The surface that this nanobody covers on its target, a BIG2 domain-containing protein from a Marinimicrobia bacterium, is mostly loop, with acidic side chains lying among hydrophobic ones. Every structure, gain and loss described here is a computational estimate, and none has been measured.

Target sequence: MKYLKIYLYLPFLLSSLFLSCEDKNASYIQVPSSIVITPVNSILKPNESIQLYSLVIDKNNSKIDEPEVVWSSTNELVASVNQKGLVTTKSKGSVTIIATVGTIQGMAEIVVSTTRRRVLSEMFTSST

Starting nanobody: QVQLVESGGGLVQAGDSLRLACAASGITFSSYAMGWFRQAPGKEREYIARIYPITLATYYADSVKGRYTISRDNAKNTAYLQMNSLKPEDTANYYCAASDNPVRLRREEEYDYWGQGTQVTVSS

Modelled complex:
Amino acid sequence: MKYLKIYLYLPFLLSSLFLSCEDKNASYIQVPSSIVITPVNSILKPNESIQLYSLVIDKNNSKIDEPEVVWSSTNELVASVNQKGLVTTKSKGSVTIIATVGTIQGMAEIVVSTTRRRVLSEMFTSST
Amino acid sequence: QVQLVESGGGLVQAGDSLRLACAASGITFSSYAMGWFRQAPGKEREYIARIYPITLATYYADSVKGRYTISRDNAKNTAYLQMNSLKPEDTANYYCAASDNPVRLRREEEYDYWGQGTQVTVSS
Repeated sequence: MKYLKIYLYLPFLLSSLFLSCEDKNASYIQVPSSIVITPVNSILKPNESIQLYSLVIDKNNSKIDEPEVVWSSTNELVASVNQKGLVTTKSKGSVTIIATVGTIQGMAEIVVSTTRRRVLSEMFTSST
Repeated sequence: QVQLVESGGGLVQAGDSLRLACAASGITFSSYAMGWFRQAPGKEREYIARIYPITLATYYADSVKGRYTISRDNAKNTAYLQMNSLKPEDTANYYCAASDNPVRLRREEEYDYWGQGTQVTVSS
């Protein structure tokens, strides 16, 4: 493709390109904006498991299906997490579990103790 | 600069297997999702499969699920497509593609780099 021939058409095509964006960031491409992890807080005993779920939302507030979600734990000695979001607890302590999609992160907190804390039923009845 | 080069295409009989390879250069291959697409004459380019770079999770179009397997070798900067139980309707030009986006990756617009294609012809 030679540049001089393109220059004859470029002024017309450039004004069309200013009106129609053709880059990879067009409206078809989903850009991750946030990650919600459920449950966001959990209290477990050692040697228990809990499945975490991620919901990845794009900049248009739409769900992203089948993204690459990378799970990690801030302290593997307290609890680990596999690539599907299954947490396995090990020893007493607190840990953050992180779900990452590109540069976007969501977080959940895990507390591992010998005494399990639970949500009081009075809180639920007052919110209804 | 960035090059994706497909190989392994050819003429085969129905029921045969083929393995396609896609050699990449000019990118940090271990950071890129790799995908395969195909295009039969007179048809639109069709998504086939993709593999994520970190988790190695794989996804397939329904038309090839159970017959095709995508894989990668990051040490060789190469993605593969193993095609089993080939049918005449699998006849197409097969393209590999690369994207550093961790999103859905089912549409050709979601891939930044493309190979020139390798022809697969399945005779009955």

Residues are numbered sequentially along each chain, without an antibody numbering scheme. At the start, the binder's CDR2 meets the target's Glu66, Pro67, Glu68 and Val70. Its CDR3 shares the two glutamates and also lies against the target's Pro32, Ile64 and Val101. All mutations are in the binder, and each variant is built from and compared with the parent, the best design so far.

## Variant 1: R106K

R106K leaves predicted binding about the same. In CDR3, Arg106 forms a salt bridge with the target's Glu66, which the shorter lysine hardly reaches. Meanwhile the binder's Arg104 gains a hydrogen bond to the target's Gln30, perhaps offsetting the loss. The parent keeps its arginine.

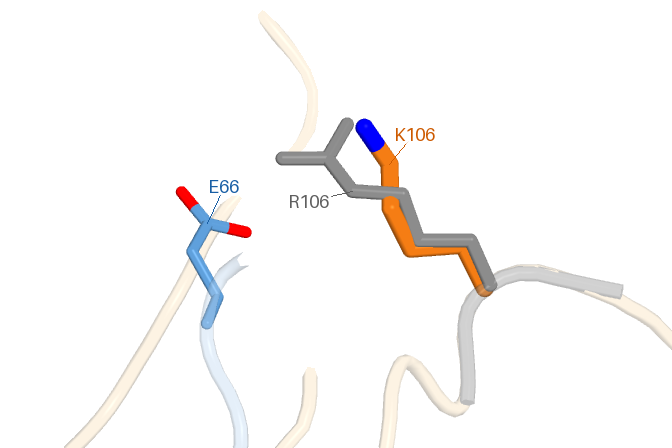
R106K beside the target's Glu66, with the old side chain in gray, the new one in orange and target residues in blue. Each close-up shows one of several predicted models, with close polar atoms joined by dashes; the text follows the consensus of the predictions, so the two can differ.

## Variant 2: N101R

N101R gives a predicted gain. Asn101 in CDR3 only grazes the target's Ile29, whereas arginine packs against it. Arginine has a long hydrocarbon stem beneath its charged tip, and that extra reach is a plausible source of the benefit. This variant becomes the parent.

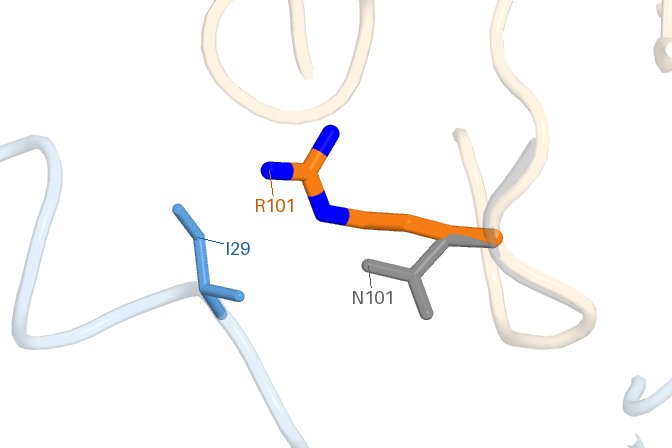
N101R with the target's Ile29.

## Variant 3: P102F

With P102F, the modelled interaction gets weaker. Pro102 in CDR3 makes a backbone-to-backbone hydrogen bond with the target's Glu68 and rests on the target's Val101. Phenylalanine keeps the bond but packs on the target's Gly102 instead, and the binder's neighboring Val103 trades the target's Pro32 for Pro67. A bulky ring may fit poorly here, and the loop also loses proline's rigidity. Proline stays.

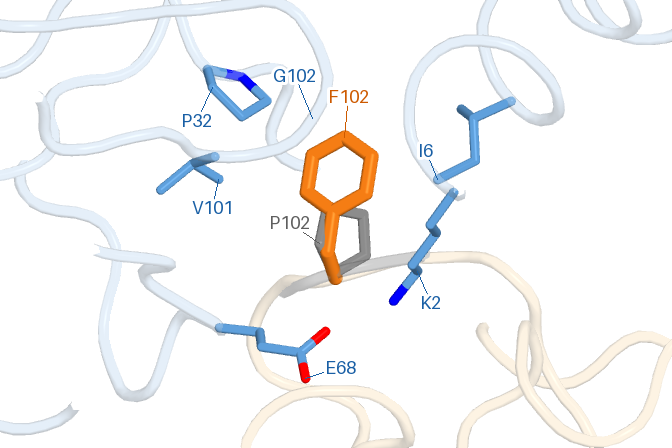
P102F, with the old binder laid onto the new pose, near the target's Pro32, Glu68, Val101 and Gly102.

## Variant 4: Y59R/R104N

Y59R/R104N is expected to be a stronger binder. In CDR2, Arg59 packs on the target's Glu66 as tyrosine did, and adds a salt bridge. In CDR3, Arg104 only brushes the target, but Asn104 hydrogen-bonds to the target's Gln30 and to the backbone of Glu66, through both its side chain and its own backbone. A short amide is well suited to such close polar pairing.

The binder's Val103 also gains packing on the target's Pro67, while its Arg50 loses a bond to the Glu66 backbone. Neither mutation can be credited alone, and both pass into the new parent.

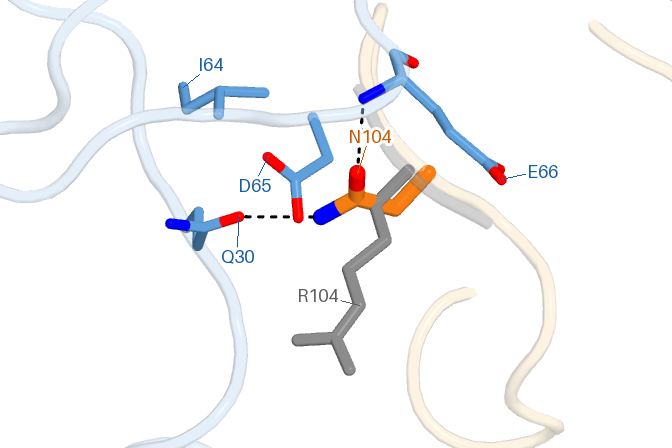
R104N with the target's Gln30, Ile64, Asp65 and Glu66.

## Variant 5: R101M/P102F

R101M/P102F brings a large predicted loss. Methionine packs on the target's Ile29 as arginine does, while Phe102 again keeps its backbone bond to the target's Glu68 and loses the target's Val101. P102F was already unfavorable alone. The steeper drop could mean that binder position 101 offers more than packing, although the parent has also changed since then. Neither mutation is kept.

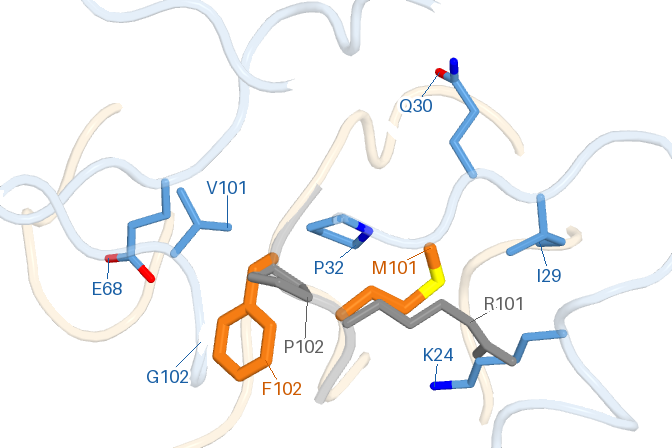
P102F and R101M near the target's Ile29, Glu68, Val101 and Gly102.

## Variant 6: I54L/T55A/L56R/N104Q

The modelled interaction gets much weaker with I54L/T55A/L56R/N104Q, and no reliable pose emerges. In the parent's CDR2, Ile54 and Thr55 offer their backbones to the target's Glu68, Thr55 adds a side-chain bond, and Ile54 packs on the target's Val70. Leu56 is peripheral. Alanine removes the threonine hydroxyl, leucine reshapes the packing, and glutamine lengthens the amide at 104. Disturbing both loops together may be too much, and the parent is retained.

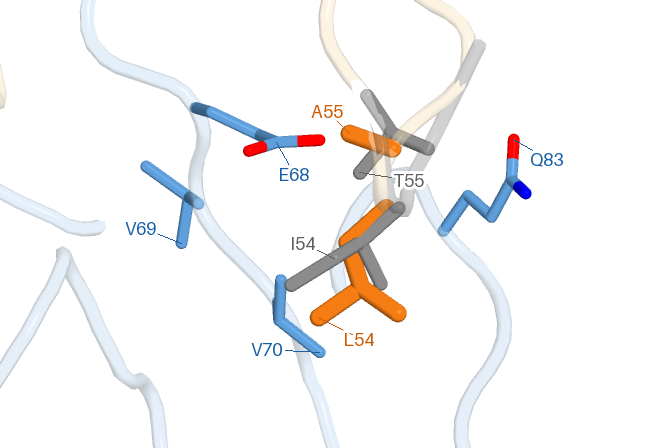
I54L and T55A, with the variant laid onto the parent's pose, near the target's Glu68, Val69, Val70 and Gln83.

## Variant 7: P53G/R101K/R106Y/D112R

P53G/R101K/R106Y/D112R is expected to be a far weaker binder. Gly53 gives up proline's packing on the target's Glu68, and Lys101 no longer holds the target's Ile29. Tyr106 bonds to the backbone of the target's Tyr28 in place of the Glu66 salt bridge. Position 112 makes no lasting contact in either form.

The pose shifts, giving the binder's Arg59 a salt bridge to the target's Asp65, rearranging Asn104 against the target's Gln30 and costing Ile54 its packing on Glu68. The new contacts apparently do not repay the old, and the variant is dropped.

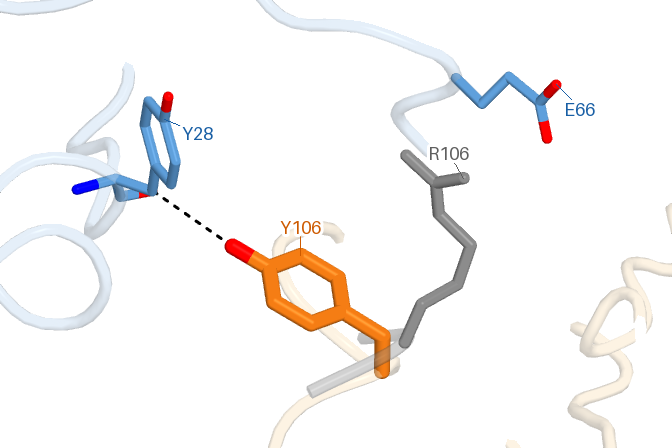
R106Y with the target's Tyr28 and Glu66.

## Variant 8: Y52F/T55G/P102Y/E109K

Y52F/T55G/P102Y/E109K produces a large predicted loss, with no dependable placement on the target. It removes the hydroxyl through which Tyr52 bonds to the target's Glu66 backbone, and the Thr55 side chain that holds the target's Glu68. It also puts a large ring at 102 and reverses a charge at the edge of CDR3. These effects cannot be separated, and the parent stands.

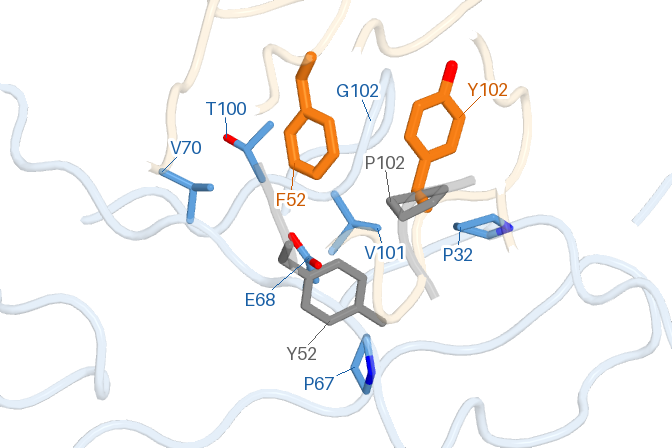
P102Y and Y52F near the target's Pro67, Glu68, Val101 and Gly102.

## Variant 9: E109R

For E109R, the modelled interaction is far weaker. Glu109 in CDR3 barely meets the target's Asn25 and Ile29. Arginine bonds to the backbones of the target's Ala26 and Ser27 and packs on Ala26, while the binder's Glu110 gains packing on Ile29. These added contacts do not explain the loss. One possibility is that Glu109 helps organize an arginine-rich loop, so that reversing its charge is costly. Glutamate stays.

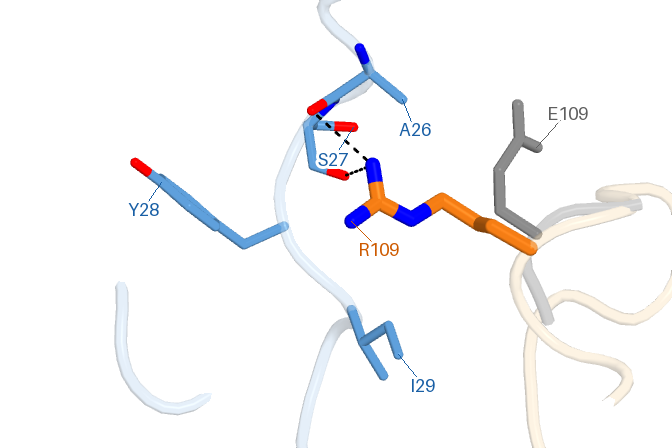
E109R, with the old binder laid onto the new pose, beside the target's Ala26, Ser27, Tyr28 and Ile29.

## Variant 10: Y52F/P102D

A large predicted loss follows Y52F/P102D, and the pose becomes uncertain. Besides removing the Tyr52 hydroxyl, this variant replaces a rigid, nonpolar proline with a negative charge, next to the target's hydrophobic Val101 and acidic Glu68. That is a plausible mismatch, though P102D is not tested alone. The parent is unchanged.

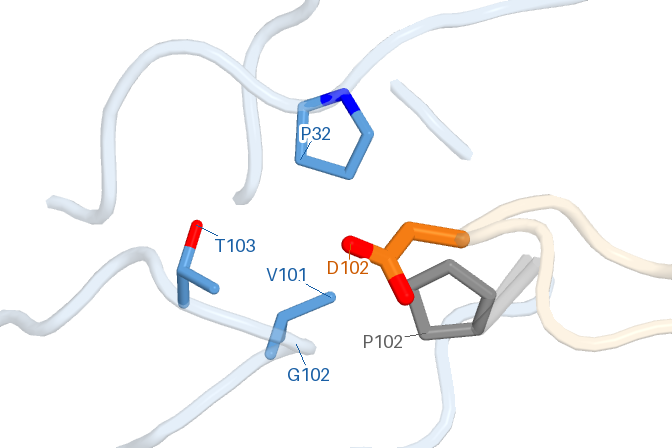
P102D, with the variant laid onto the parent's pose, near the target's Pro32, Val101, Gly102 and Thr103.

## Variant 11: I54T/L56V/R101V/N104G

I54T/L56V/R101V/N104G is expected to bind much more weakly. Thr54 keeps the backbone bond to the target's Glu68 and the contact with Val70, but no longer packs on Glu68. Val56 falls out of contact, and Val101 in the binder meets the target's Lys2 instead of Ile29. Gly104 loses all of asparagine's hydrogen bonds. Smaller side chains seem to thin the interface in several places, and none is adopted.

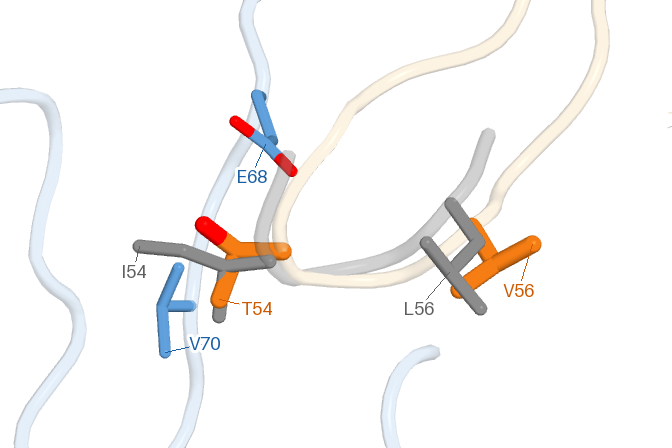
I54T and L56V with the target's Glu68 and Val70.

## Variant 12: P53L/R59L

With P53L/R59L, the modelled interaction weakens sharply and no convincing pose remains. Pro53 packs on the target's Glu68 and probably helps shape the CDR2 turn around it. Leucine is bulkier and more flexible there, and at 59 it cannot form a salt bridge with the target's Glu66. Either mutation could contribute, and both are discarded.

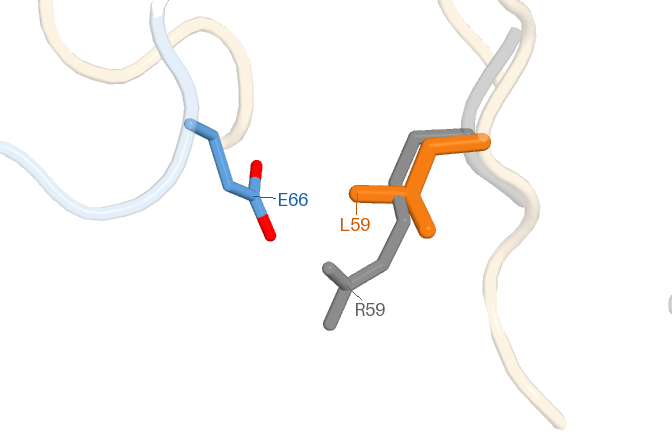
R59L, with the variant laid onto the parent's pose, beside the target's Glu66.

## Variant 13: P102Y

P102Y gives a predicted loss. Tyrosine preserves both the backbone bond to the target's Glu68 and the packing on the target's Val101 and Gly102, so the contacts do not account for it. Since phenylalanine also fares worse, proline's compact shape or its restraint on the backbone may be what counts. The parent keeps Pro102.

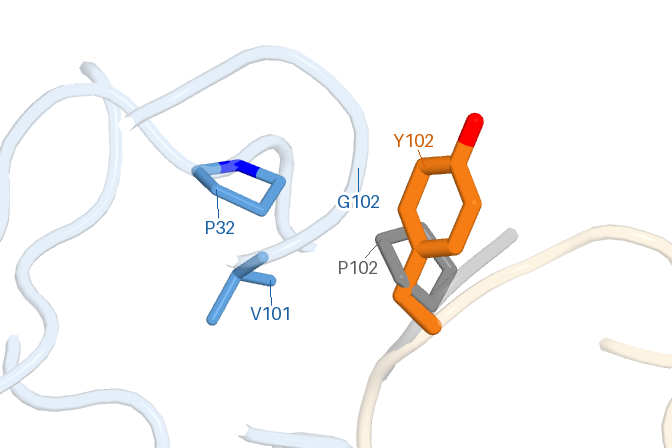
P102Y with the target's Pro32, Val101 and Gly102.

## Variant 14: R59S/R107G

R59S/R107G is expected to be a much weaker binder, and it has no well-defined pose. Serine cannot replace the Arg59 salt bridge to the target's Glu66. Arg107 only skims the target's Tyr28, but glycine there could loosen CDR3 directly after Arg106. The pair leaves the cause open and is not carried forward.

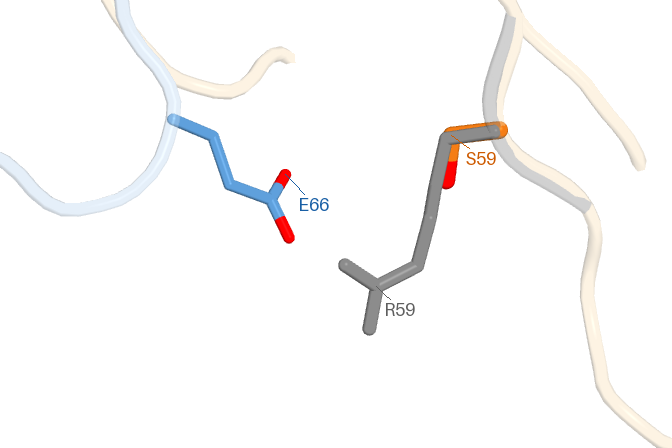
R59S, with the variant laid onto the parent's pose, beside the target's Glu66.

## Variant 15: Y52S/Y111W

Y52S/Y111W leads to a large predicted loss, again without a trustworthy pose. Serine has a hydroxyl but lacks the ring that Tyr52 lays on the target's Pro67 and Glu68. Tyr111 in CDR3 has no stable target contact, which makes the missing ring the more direct explanation, although tryptophan could disturb the loop. Both tyrosines stay.

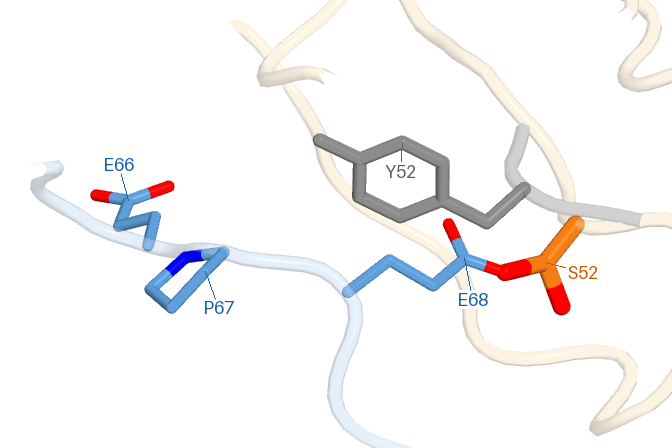
Y52S with the target's Glu66, Pro67 and Glu68.

## Variant 16: R50Y/Y52F/L56R/D112N

The modelled interaction gets far weaker with R50Y/Y52F/L56R/D112N. In CDR2, Tyr50 offers the target's Glu66 a hydrogen bond where arginine made a salt bridge, and the binder's Arg59 loses its bridge too. Phe52 still packs on the target's Pro67 and Glu68 but cannot bond to the Glu66 backbone. Positions 56 and 112 remain marginal, and Thr55 gains packing on the target's Val70. Reduced charge pairing around Glu66 is a likely contributor. The variant is set aside.

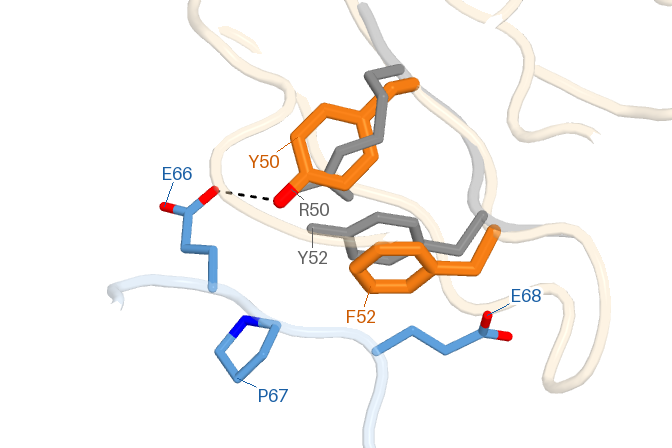
Y52F and R50Y with the target's Glu66, Pro67 and Glu68.

## Variant 17: Y52F/L56G/A57K/R59A

Y52F/L56G/A57K/R59A gives a predicted gain. Phe52 keeps the packing on the target's Pro67 and Glu68 without the hydroxyl bond, and Ala59 gives up the salt bridge to the target's Glu66. Gly56 barely reaches the target, and Lys57 makes no steady contact.

The contacts do not explain the improvement. Glycine might ease the CDR2 turn, or lysine might favor the acidic surface from a distance. The result does show that the Tyr52 hydroxyl and Arg59 are dispensable in this setting, suggesting that earlier losses involving them owed much to the accompanying mutations. All four mutations enter the parent.

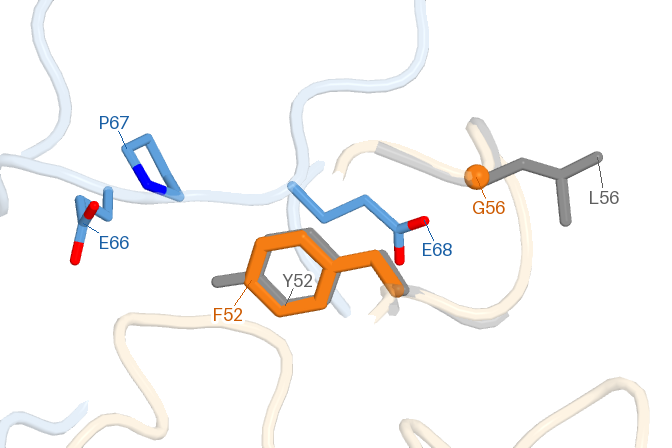
Y52F and L56G with the target's Glu66, Pro67 and Glu68.

## Variant 18: N104H

N104H is expected to be a weaker binder. Histidine keeps the backbone-to-backbone bond with the target's Glu66 but loses asparagine's side-chain bonds to the target's Gln30 and the Glu66 backbone. The binder's Arg101 regains packing on the target's Ile29, evidently without compensating. This single mutation suggests that the small amide fits better than a ring, and Asn104 stays.

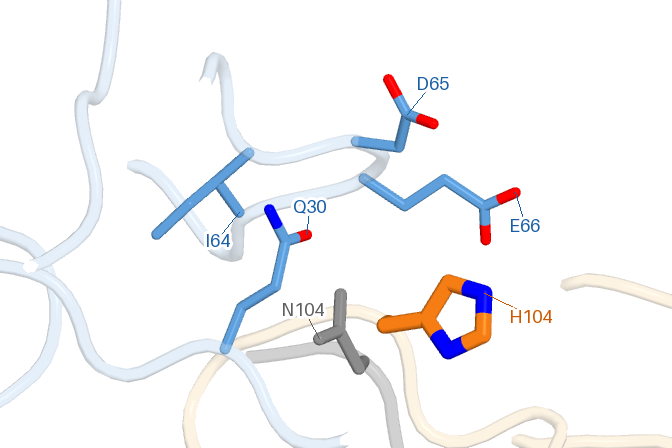
N104H with the target's Gln30, Ile64, Asp65 and Glu66.

## What the predictions favor

The best design is variant 17, which carries Y52F/L56G/A57K/Y59A/N101R/R104N relative to the start. It is expected to be a much stronger binder than the starting nanobody, and its interface is modelled with confidence.

Final nanobody: QVQLVESGGGLVQAGDSLRLACAASGITFSSYAMGWFRQAPGKEREYIARIFPITGKTAYADSVKGRYTISRDNAKNTAYLQMNSLKPEDTANYYCAASDRPVNLRREEEYDYWGQGTQVTVSS

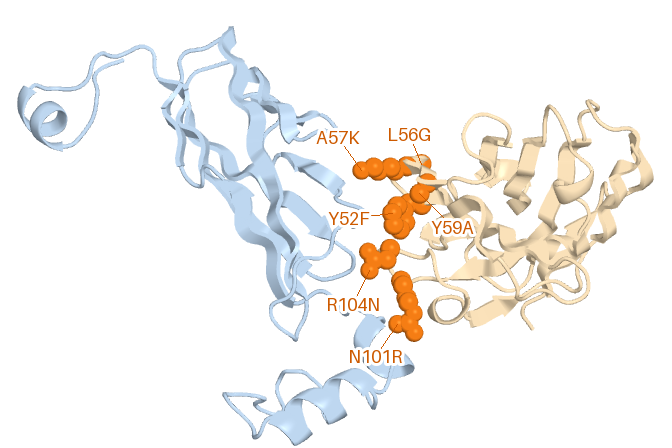
The whole final complex, with the target in pale blue, the binder in pale orange and the side chains that differ from the start as orange spheres.

The predictions favor a binder that holds the target's Glu66 to Glu68 stretch with both loops. Glu66 takes salt bridges from the binder's Arg50 and Arg106, though lysine at 106 is tolerated in the starting design and arginine at 59 is optional. The Glu66 backbone and the target's Gln30 suit a short amide at binder position 104. The target's Glu68 is held by the binder's Pro53, Ile54 and Thr55, with backbone bonds and the threonine hydroxyl, and by the backbone of Pro102. These three CDR2 residues change only in combinations, all of them predicted losses.

Nonpolar contacts surround that center. The favored designs have an aromatic ring at binder position 52 over the target's Pro67, Ile54 on the target's Val70, proline at 102 against the target's Val101 and Gly102, and Val103 on the target's Pro32, Ile64 and Pro67. At the edge, the binder's Arg107 packs on the target's Tyr28. Arginine is favored over asparagine at binder position 101, although its contact with the target's Ile29 comes and goes.

The clearest things to avoid, each a predicted loss on its own, are phenylalanine or tyrosine at binder position 102, histidine at 104 and arginine at 109. That last case cautions against adding positive charge simply because the target is acidic, or favoring a mutation simply because it adds contacts.